The starting design is a 65-residue helical minibinder that lays its second helix across two helical stretches of its target, prefoldin subunit 1 from Hypsibioidea.

Target sequence: MEAADPELTKAFQQLQSKKQETAQQVELMDNKIGGTARAVKISELTLAEVSDQPIDAHLYRCIGRAFFLSSKTGIQDFFQTKVSKLNENIRAYQESKAVLQKELKESEQAIRELVMRKKQQMSSLSSSGSTGTAGNWDKPD

Starting binder: SLLEELLEAMREAVRENAGRPPEEVRDAVQIAYTEFVLEHPDIDEDEAAALYQRFMDSLPPPRHN

Predicted starting complex, target first:
Amino acid sequence: MEAADPELTKAFQQLQSKKQETAQQVELMDNKIGGTARAVKISELTLAEVSDQPIDAHLYRCIGRAFFLSSKTGIQDFFQTKVSKLNENIRAYQESKAVLQKELKESEQAIRELVMRKKQQMSSLSSSGSTGTAGNWDKPD
Amino acid sequence: SLLEELLEAMREAVRENAGRPPEEVRDAVQIAYTEFVLEHPDIDEDEAAALYQRFMDSLPPPRHN
């Protein structure tokens, strides 16, 4: 009675909770994207700096496998792989955001359909029960 | 403001359902509130819920006991 329609009340409360959860998760994803994008930029700048170095300084260190990352080509490959991996992480975060937002919109649509059904039920009650009864035609002079 | 518009939407629901039993008026207000919040995602939902509760508390109770 005080919660007039419990189905609508429950569904709307669940939607409000989902909106808050989605907003928090989207903000988390945006923060991760920002941090990862900064790491991409740093790695790209470092790769450019390494690429400016003479190649002959690094050939000597490639003879020892334990020093592979100290060679110019080894360091270049390391940062190229890092940039690729970081960009994959950004895409995964963006996909997670898109899924969260899509699920929220689907939940909103479900509530809109519920509201429409409730409105139609009210109109049915009005037509069958209330419209012609005492009100307008029973005014005394 | 959006809260002022919400209040007017709930008042309109009462006017459109004048003469109906109190429980039907309350149902109409609930529908109007729910629709308004769904259509205005930038509304402050906590303030909207508080306004809705105060408005519902001001309405005649459902059926006298």

The binder's Y33, T34, V37 and L38 gather around the target's F12, while its I31 and E35 meet the target's K119. Farther out, the binder's Q30 rests near the target's N-terminus, its D27 and A28 cover the target's M122, and its E45 pairs with the target's K19.

All structures and binding effects here are computed predictions, not experimental measurements. Each mutant is made from, and compared with, the best design so far, called the reference.

## Charge at position 30

What does Q30->E do in the binder's second helix? It is predicted to weaken binding. The glutamine lies against the target's A4, D5 and L8, hydrogen bonding to T9 and the D5 backbone. The mutant cannot be placed reliably, so its contacts are unknown, but glutamate lacks the amide's hydrogen bond donor and may be repelled by D5.

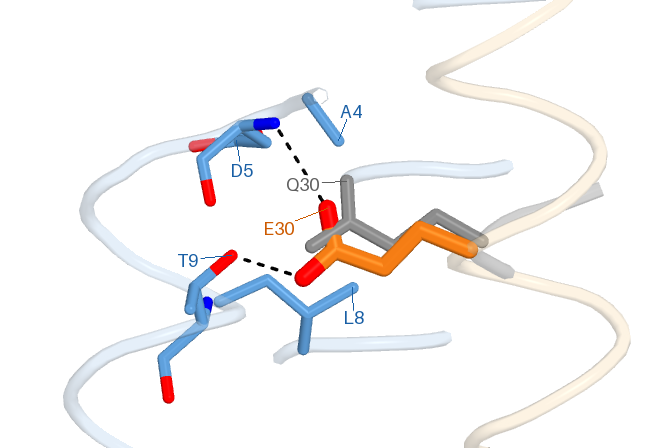
Q30->E, with the old side chain in gray, the new one in orange, and the target's A4, D5, L8 and T9 in blue. In every panel, a dashed line is a polar contact in that particular model; the text counts only contacts that most of the models share.

## Alanine at position 31

How does I31->A fare? The calculation strongly disfavors it. Isoleucine rests against the target's K118 and K119, whose long hydrocarbon stems offer a greasy surface beneath their charged tips. No dependable arrangement emerges for the mutant, though alanine is plausibly too short to cover that surface.

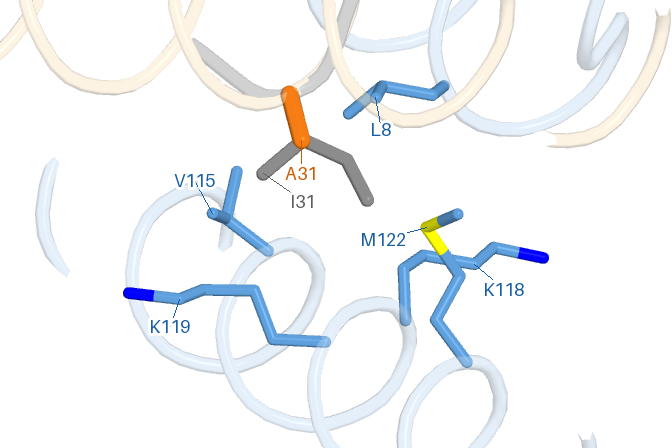
I31->A laid onto the earlier design's pose, among the target's L8, V115, K118, K119 and M122.

## Positions 30 and 38

What comes of Q30->N + L38->M? The pair is predicted to diminish binding. The shorter asparagine still touches the target's A4 but loses the hydrogen bonds to D5 and T9. Methionine adds the target's L15 and E108 to leucine's neighbors, while the backbone hydrogen bond to R112 disappears. Lost hydrogen bonds may outweigh the gains, which include new contacts from the binder's D27 and Q53, but neither mutation can be blamed alone.

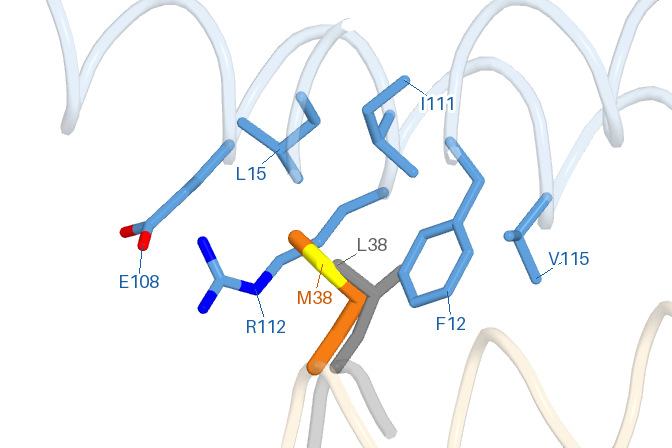
L38->M beside the target's F12, L15, E108, I111, R112 and V115.

## Lysine at position 45

What happens when E45->K reverses a charge in the third helix? It is predicted to be severely damaging. Glutamate forms a salt bridge with the target's K19, and lysine would put like charges face to face. Repulsion is the likely cause, although the mutant's placement is too uncertain to show it.

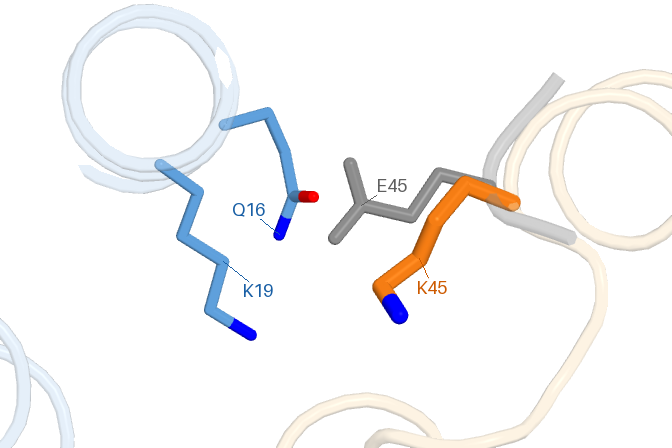
E45->K near the target's Q16 and K19.

## Aspartate at position 45

How does E45->D compare? This mutation is favored by the calculation and becomes part of the reference. Aspartate keeps the salt bridge to the target's K19 without lying along it. Elsewhere, the binder's R26 gains a salt bridge to the target's E2, and its L38 trades the target's F12 for E108. The benefit may come from these adjustments, or from a shorter side chain having less freedom to lose on binding.

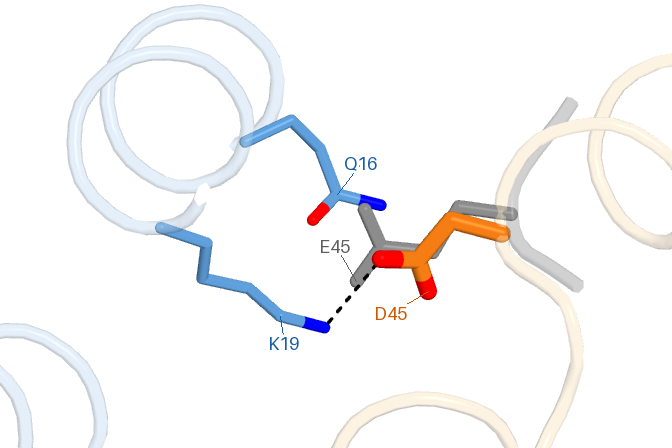
E45->D with the target's Q16 and K19.

## Tyrosine at position 24

What does E24->Y change near the start of the second helix? It is predicted to strengthen binding, and is carried forward alongside D45. Glutamate only grazes the target's M122 and L125. Tyrosine settles against M122 and S126 and hydrogen bonds to the M122 backbone. A ring with a polar tip appears well suited to this partly greasy patch.

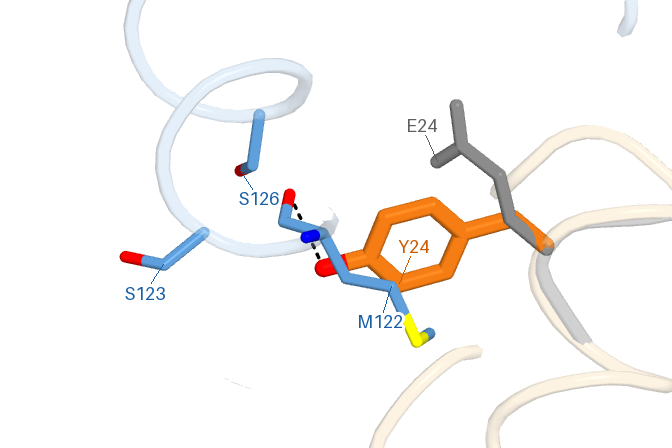
E24->Y by the target's M122, S123 and S126, with the old binder laid onto the new pose.

## Tyrosine at position 58

What about S58->Y in the third helix? Predicted binding is about the same, so the reference stands. Serine has no lasting contact with the target, and tyrosine merely brushes the target's W137, probably too lightly to matter.

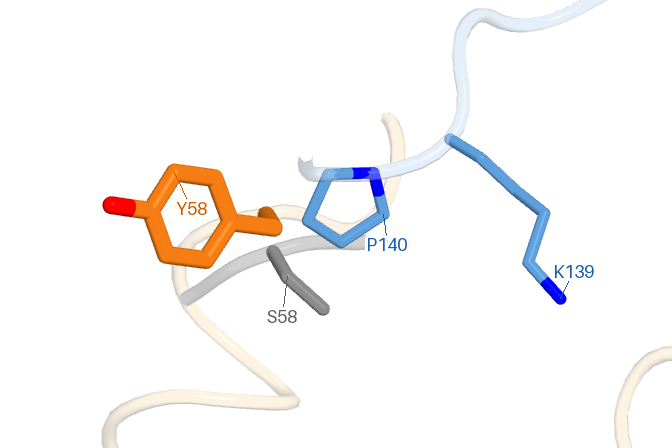
S58->Y with the target's K139 and P140.

## Positions 24 and 28

What is the effect of Y24->Q + A28->Y? The pair is predicted to be tolerated, with no real gain, and is not kept. Glutamine gives up tyrosine's hydrogen bond and close fit, while the new Y28 leans on the target's M122, which alanine hardly reached. One ring may be compensating for the other from a helical turn away, though neither mutation is tested separately.

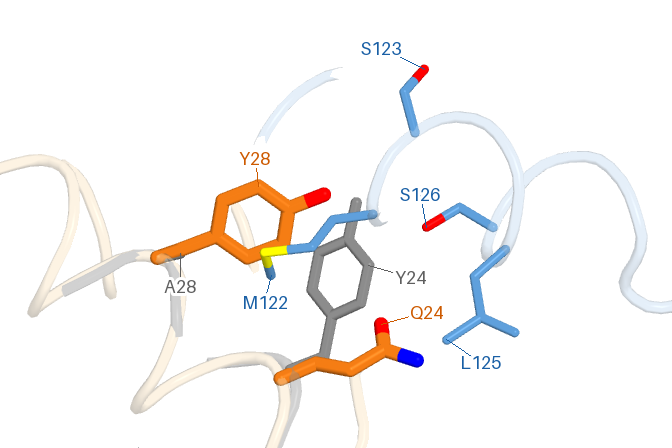
Y24->Q + A28->Y around the target's M122, S123, L125 and S126.

## Positions 60 and 63

How does the complex respond to P60->S + R63->I in the binder's tail? The calculation is indifferent, and the reference is unchanged. Neither position holds on to the target before or after. The binder's R26 loses a hydrogen bond to the backbone of the target's E2, at no evident cost.

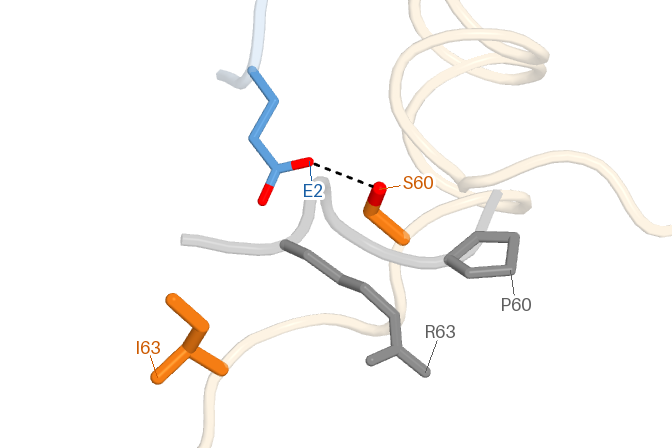
P60->S + R63->I and the target's E2, with the old binder laid onto the new pose.

## Methionine at position 39

What follows from E39->M in the second helix? It is predicted to destabilize the complex. In the reference, this glutamate forms a salt bridge with the target's R112. Methionine cannot pair with that charge and finds no stable contact in its place, which probably explains the loss.

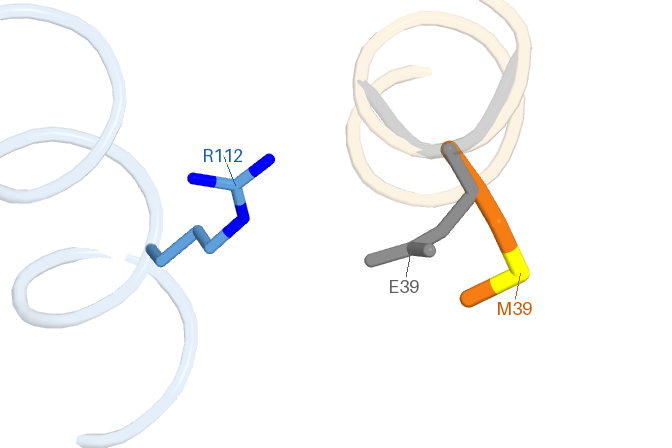
E39->M and the target's R112.

## Phenylalanine at position 60

Where does P60->F lead? It is predicted to be neutral and is left behind. Neither side chain engages the target, yet the binder shifts. Its R26 gains contacts with the target's A3 and A4, while its Y24 loses the hydrogen bond to the target's M122 and the contact with S126. These changes may roughly cancel.

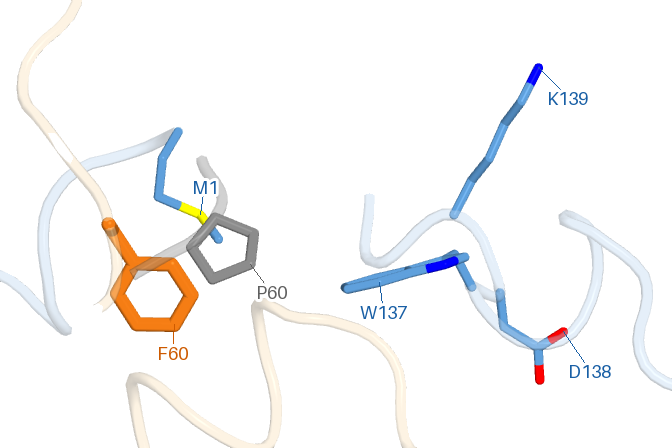
P60->F with the target's M1, W137, D138 and K139.

## Positions 34 and 60

How does T34->Y + P60->A turn out? It is predicted to weaken binding sharply. Threonine touches the target's F12 and V115, whereas tyrosine meets L8 and F12. The binder shifts, and its Q30 loses contact with the target's L8. Position 60 stays clear of the target, so an oversized ring in the middle of the interface is the likelier culprit, although this mutant does not isolate it.

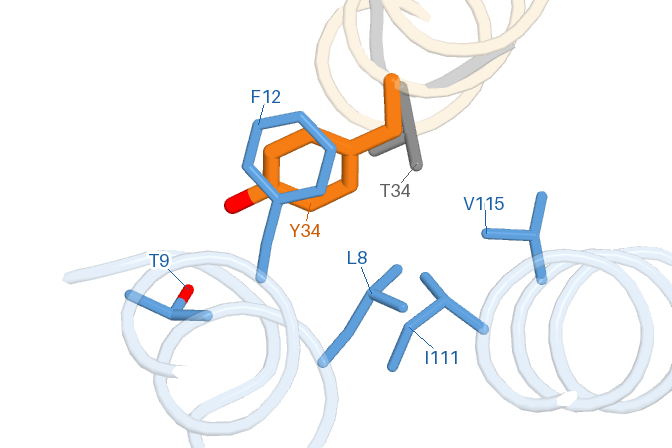
T34->Y among the target's L8, T9, F12, I111 and V115.

## Positions 38 and 63

What does the calculation make of L38->M + R63->F? It disfavors the pair. Methionine keeps leucine's contacts with the target's E108, I111 and R112 and adds F12 and L15, while position 63 remains unengaged. The binder's R26 loses its hydrogen bond to the target's E2, but that also happens in neutral mutants, so the contacts offer no clear explanation. Both mutants carrying M38 fall short, which casts suspicion on it without proving it responsible.

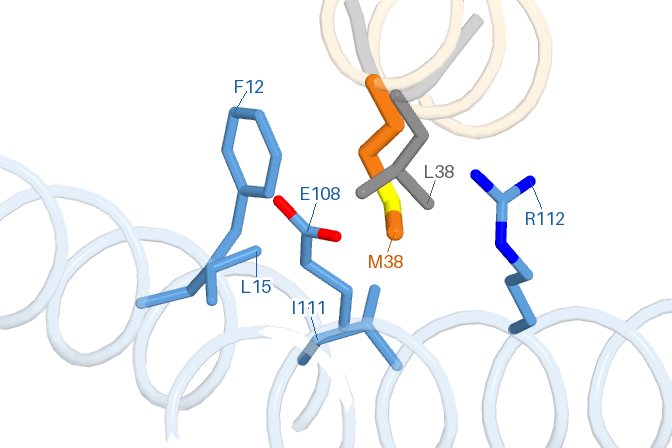
L38->M against the target's F12, L15, E108, I111 and R112.

## Alanine at position 45

What happens when D45->A removes the charge? The mutation is predicted to be tolerated, with binding little changed, and D45 stays. Aspartate touches the target's Q16 and pairs with K19, whereas alanine only skims Q16. The salt bridge therefore seems dispensable. Taken with the glutamate and lysine results, this suggests that being short and not positive matters more here than being acidic.

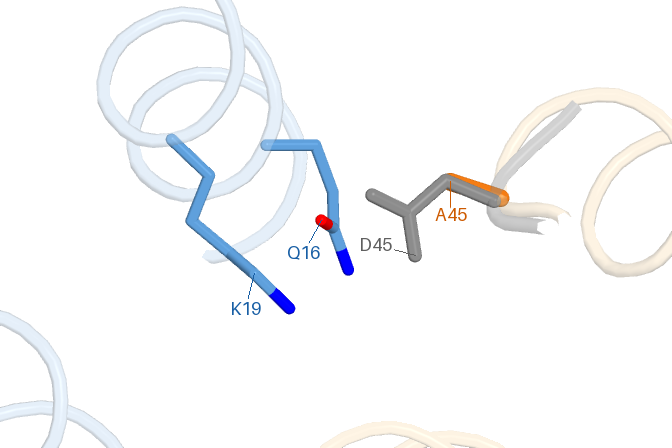
D45->A beside the target's Q16 and K19.

## Serine at position 34

What difference does T34->S make? It is predicted to diminish binding. Without threonine's methyl group, firm contact with the target's F12 and V115 fades to a light touch on these residues and L8. The binder's R20 and I31 gain contacts elsewhere, apparently too little to make up for an underfilled hydrophobic site.

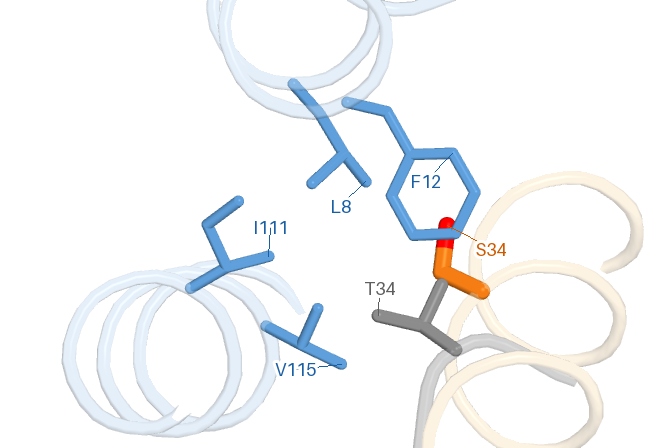
T34->S among the target's L8, F12, I111 and V115.

## Positions 34 and 63

How does T34->I + R63->N fare? The pair is predicted to boost binding, and both mutations enter the reference. Isoleucine sits against the target's L8 and F12, where threonine met F12 and V115. The binder's D45 also gains a hydrogen bond to the target's Q16, though its L38 leaves the target's I111. Position 63 makes no lasting contact either way, so a better hydrophobic fit at 34 is the probable cause, but it is not tested alone.

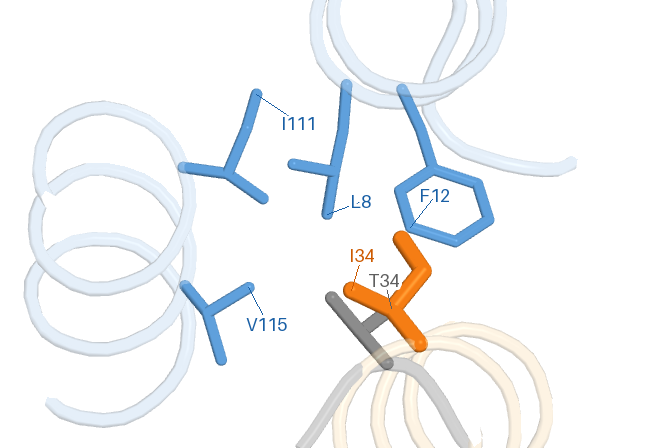
T34->I among the target's L8, F12, I111 and V115.

## Aspartate at position 26

What does the charge reversal R26->D do in the second helix? It is predicted to be damaging. Arginine makes only glancing contact with the target's M1 and E2, as aspartate does with A4. However, the binder's neighboring D27 loses its salt bridge to the target's K118, and its R20 no longer rests on the target's S126. An extra negative charge near the target's acidic N-terminus may unsettle this end of the interface.

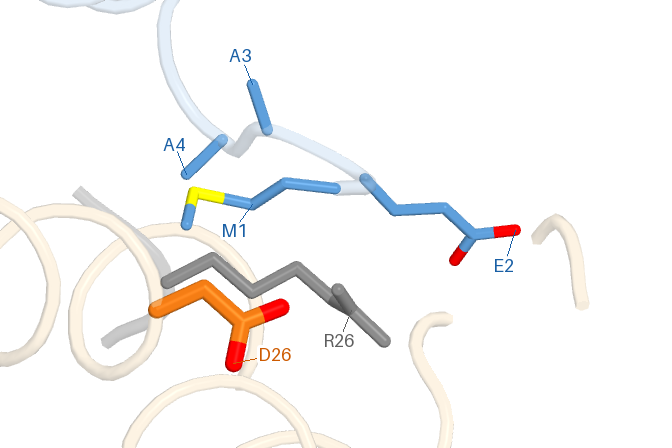
R26->D near the target's M1, E2, A3 and A4.

## What the target wants

The best design carries E24->Y + T34->I + E45->D + R63->N. The calculation strongly favors it over the start, and its interface is predicted with confidence.

Final binder: SLLEELLEAMREAVRENAGRPPEYVRDAVQIAYIEFVLEHPDIDDDEAAALYQRFMDSLPPPNHN

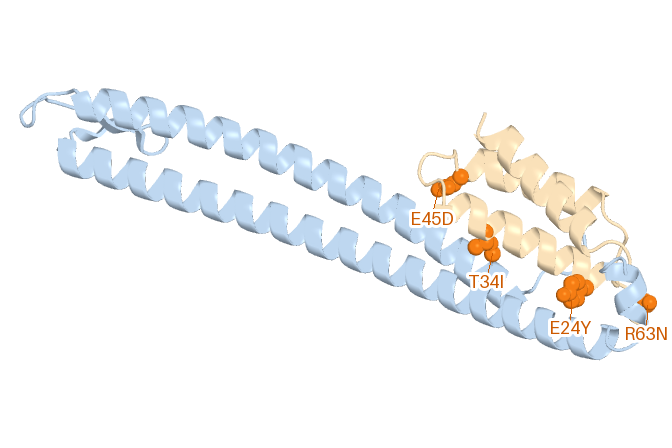
The final complex, with the target in pale blue, the binder in pale orange, and side chains that differ from the start as orange spheres.

The predictions favor a hydrophobic center, with the binder's Y33, I34, V37 and L38 surrounding the target's F12 and its I31 covering the target's V115, K118 and K119. Size appears to matter: position 31 needs more than alanine, and position 34 does best with a medium, branched side chain. Leucine remains the safer choice at 38.

Around that center, they favor glutamine at binder position 30 for its hydrogen bonds to the target's D5 and T9, and tyrosine at 24 against the target's M122. Acidic binder residues at 27, 35 and 39 complement the target's K118, K119 and R112, though only 39 is probed directly. Arginine is preferred to aspartate at binder position 26, and a short acidic or neutral residue serves at 45.

The choices to avoid in the binder are lysine at 45, added negative charge at 26 or 30, loss of the acid at 39, and a very small or, probably, very bulky residue at 34. Positions 58, 60 and 63 scarcely engage the target and appear to offer little predicted gain.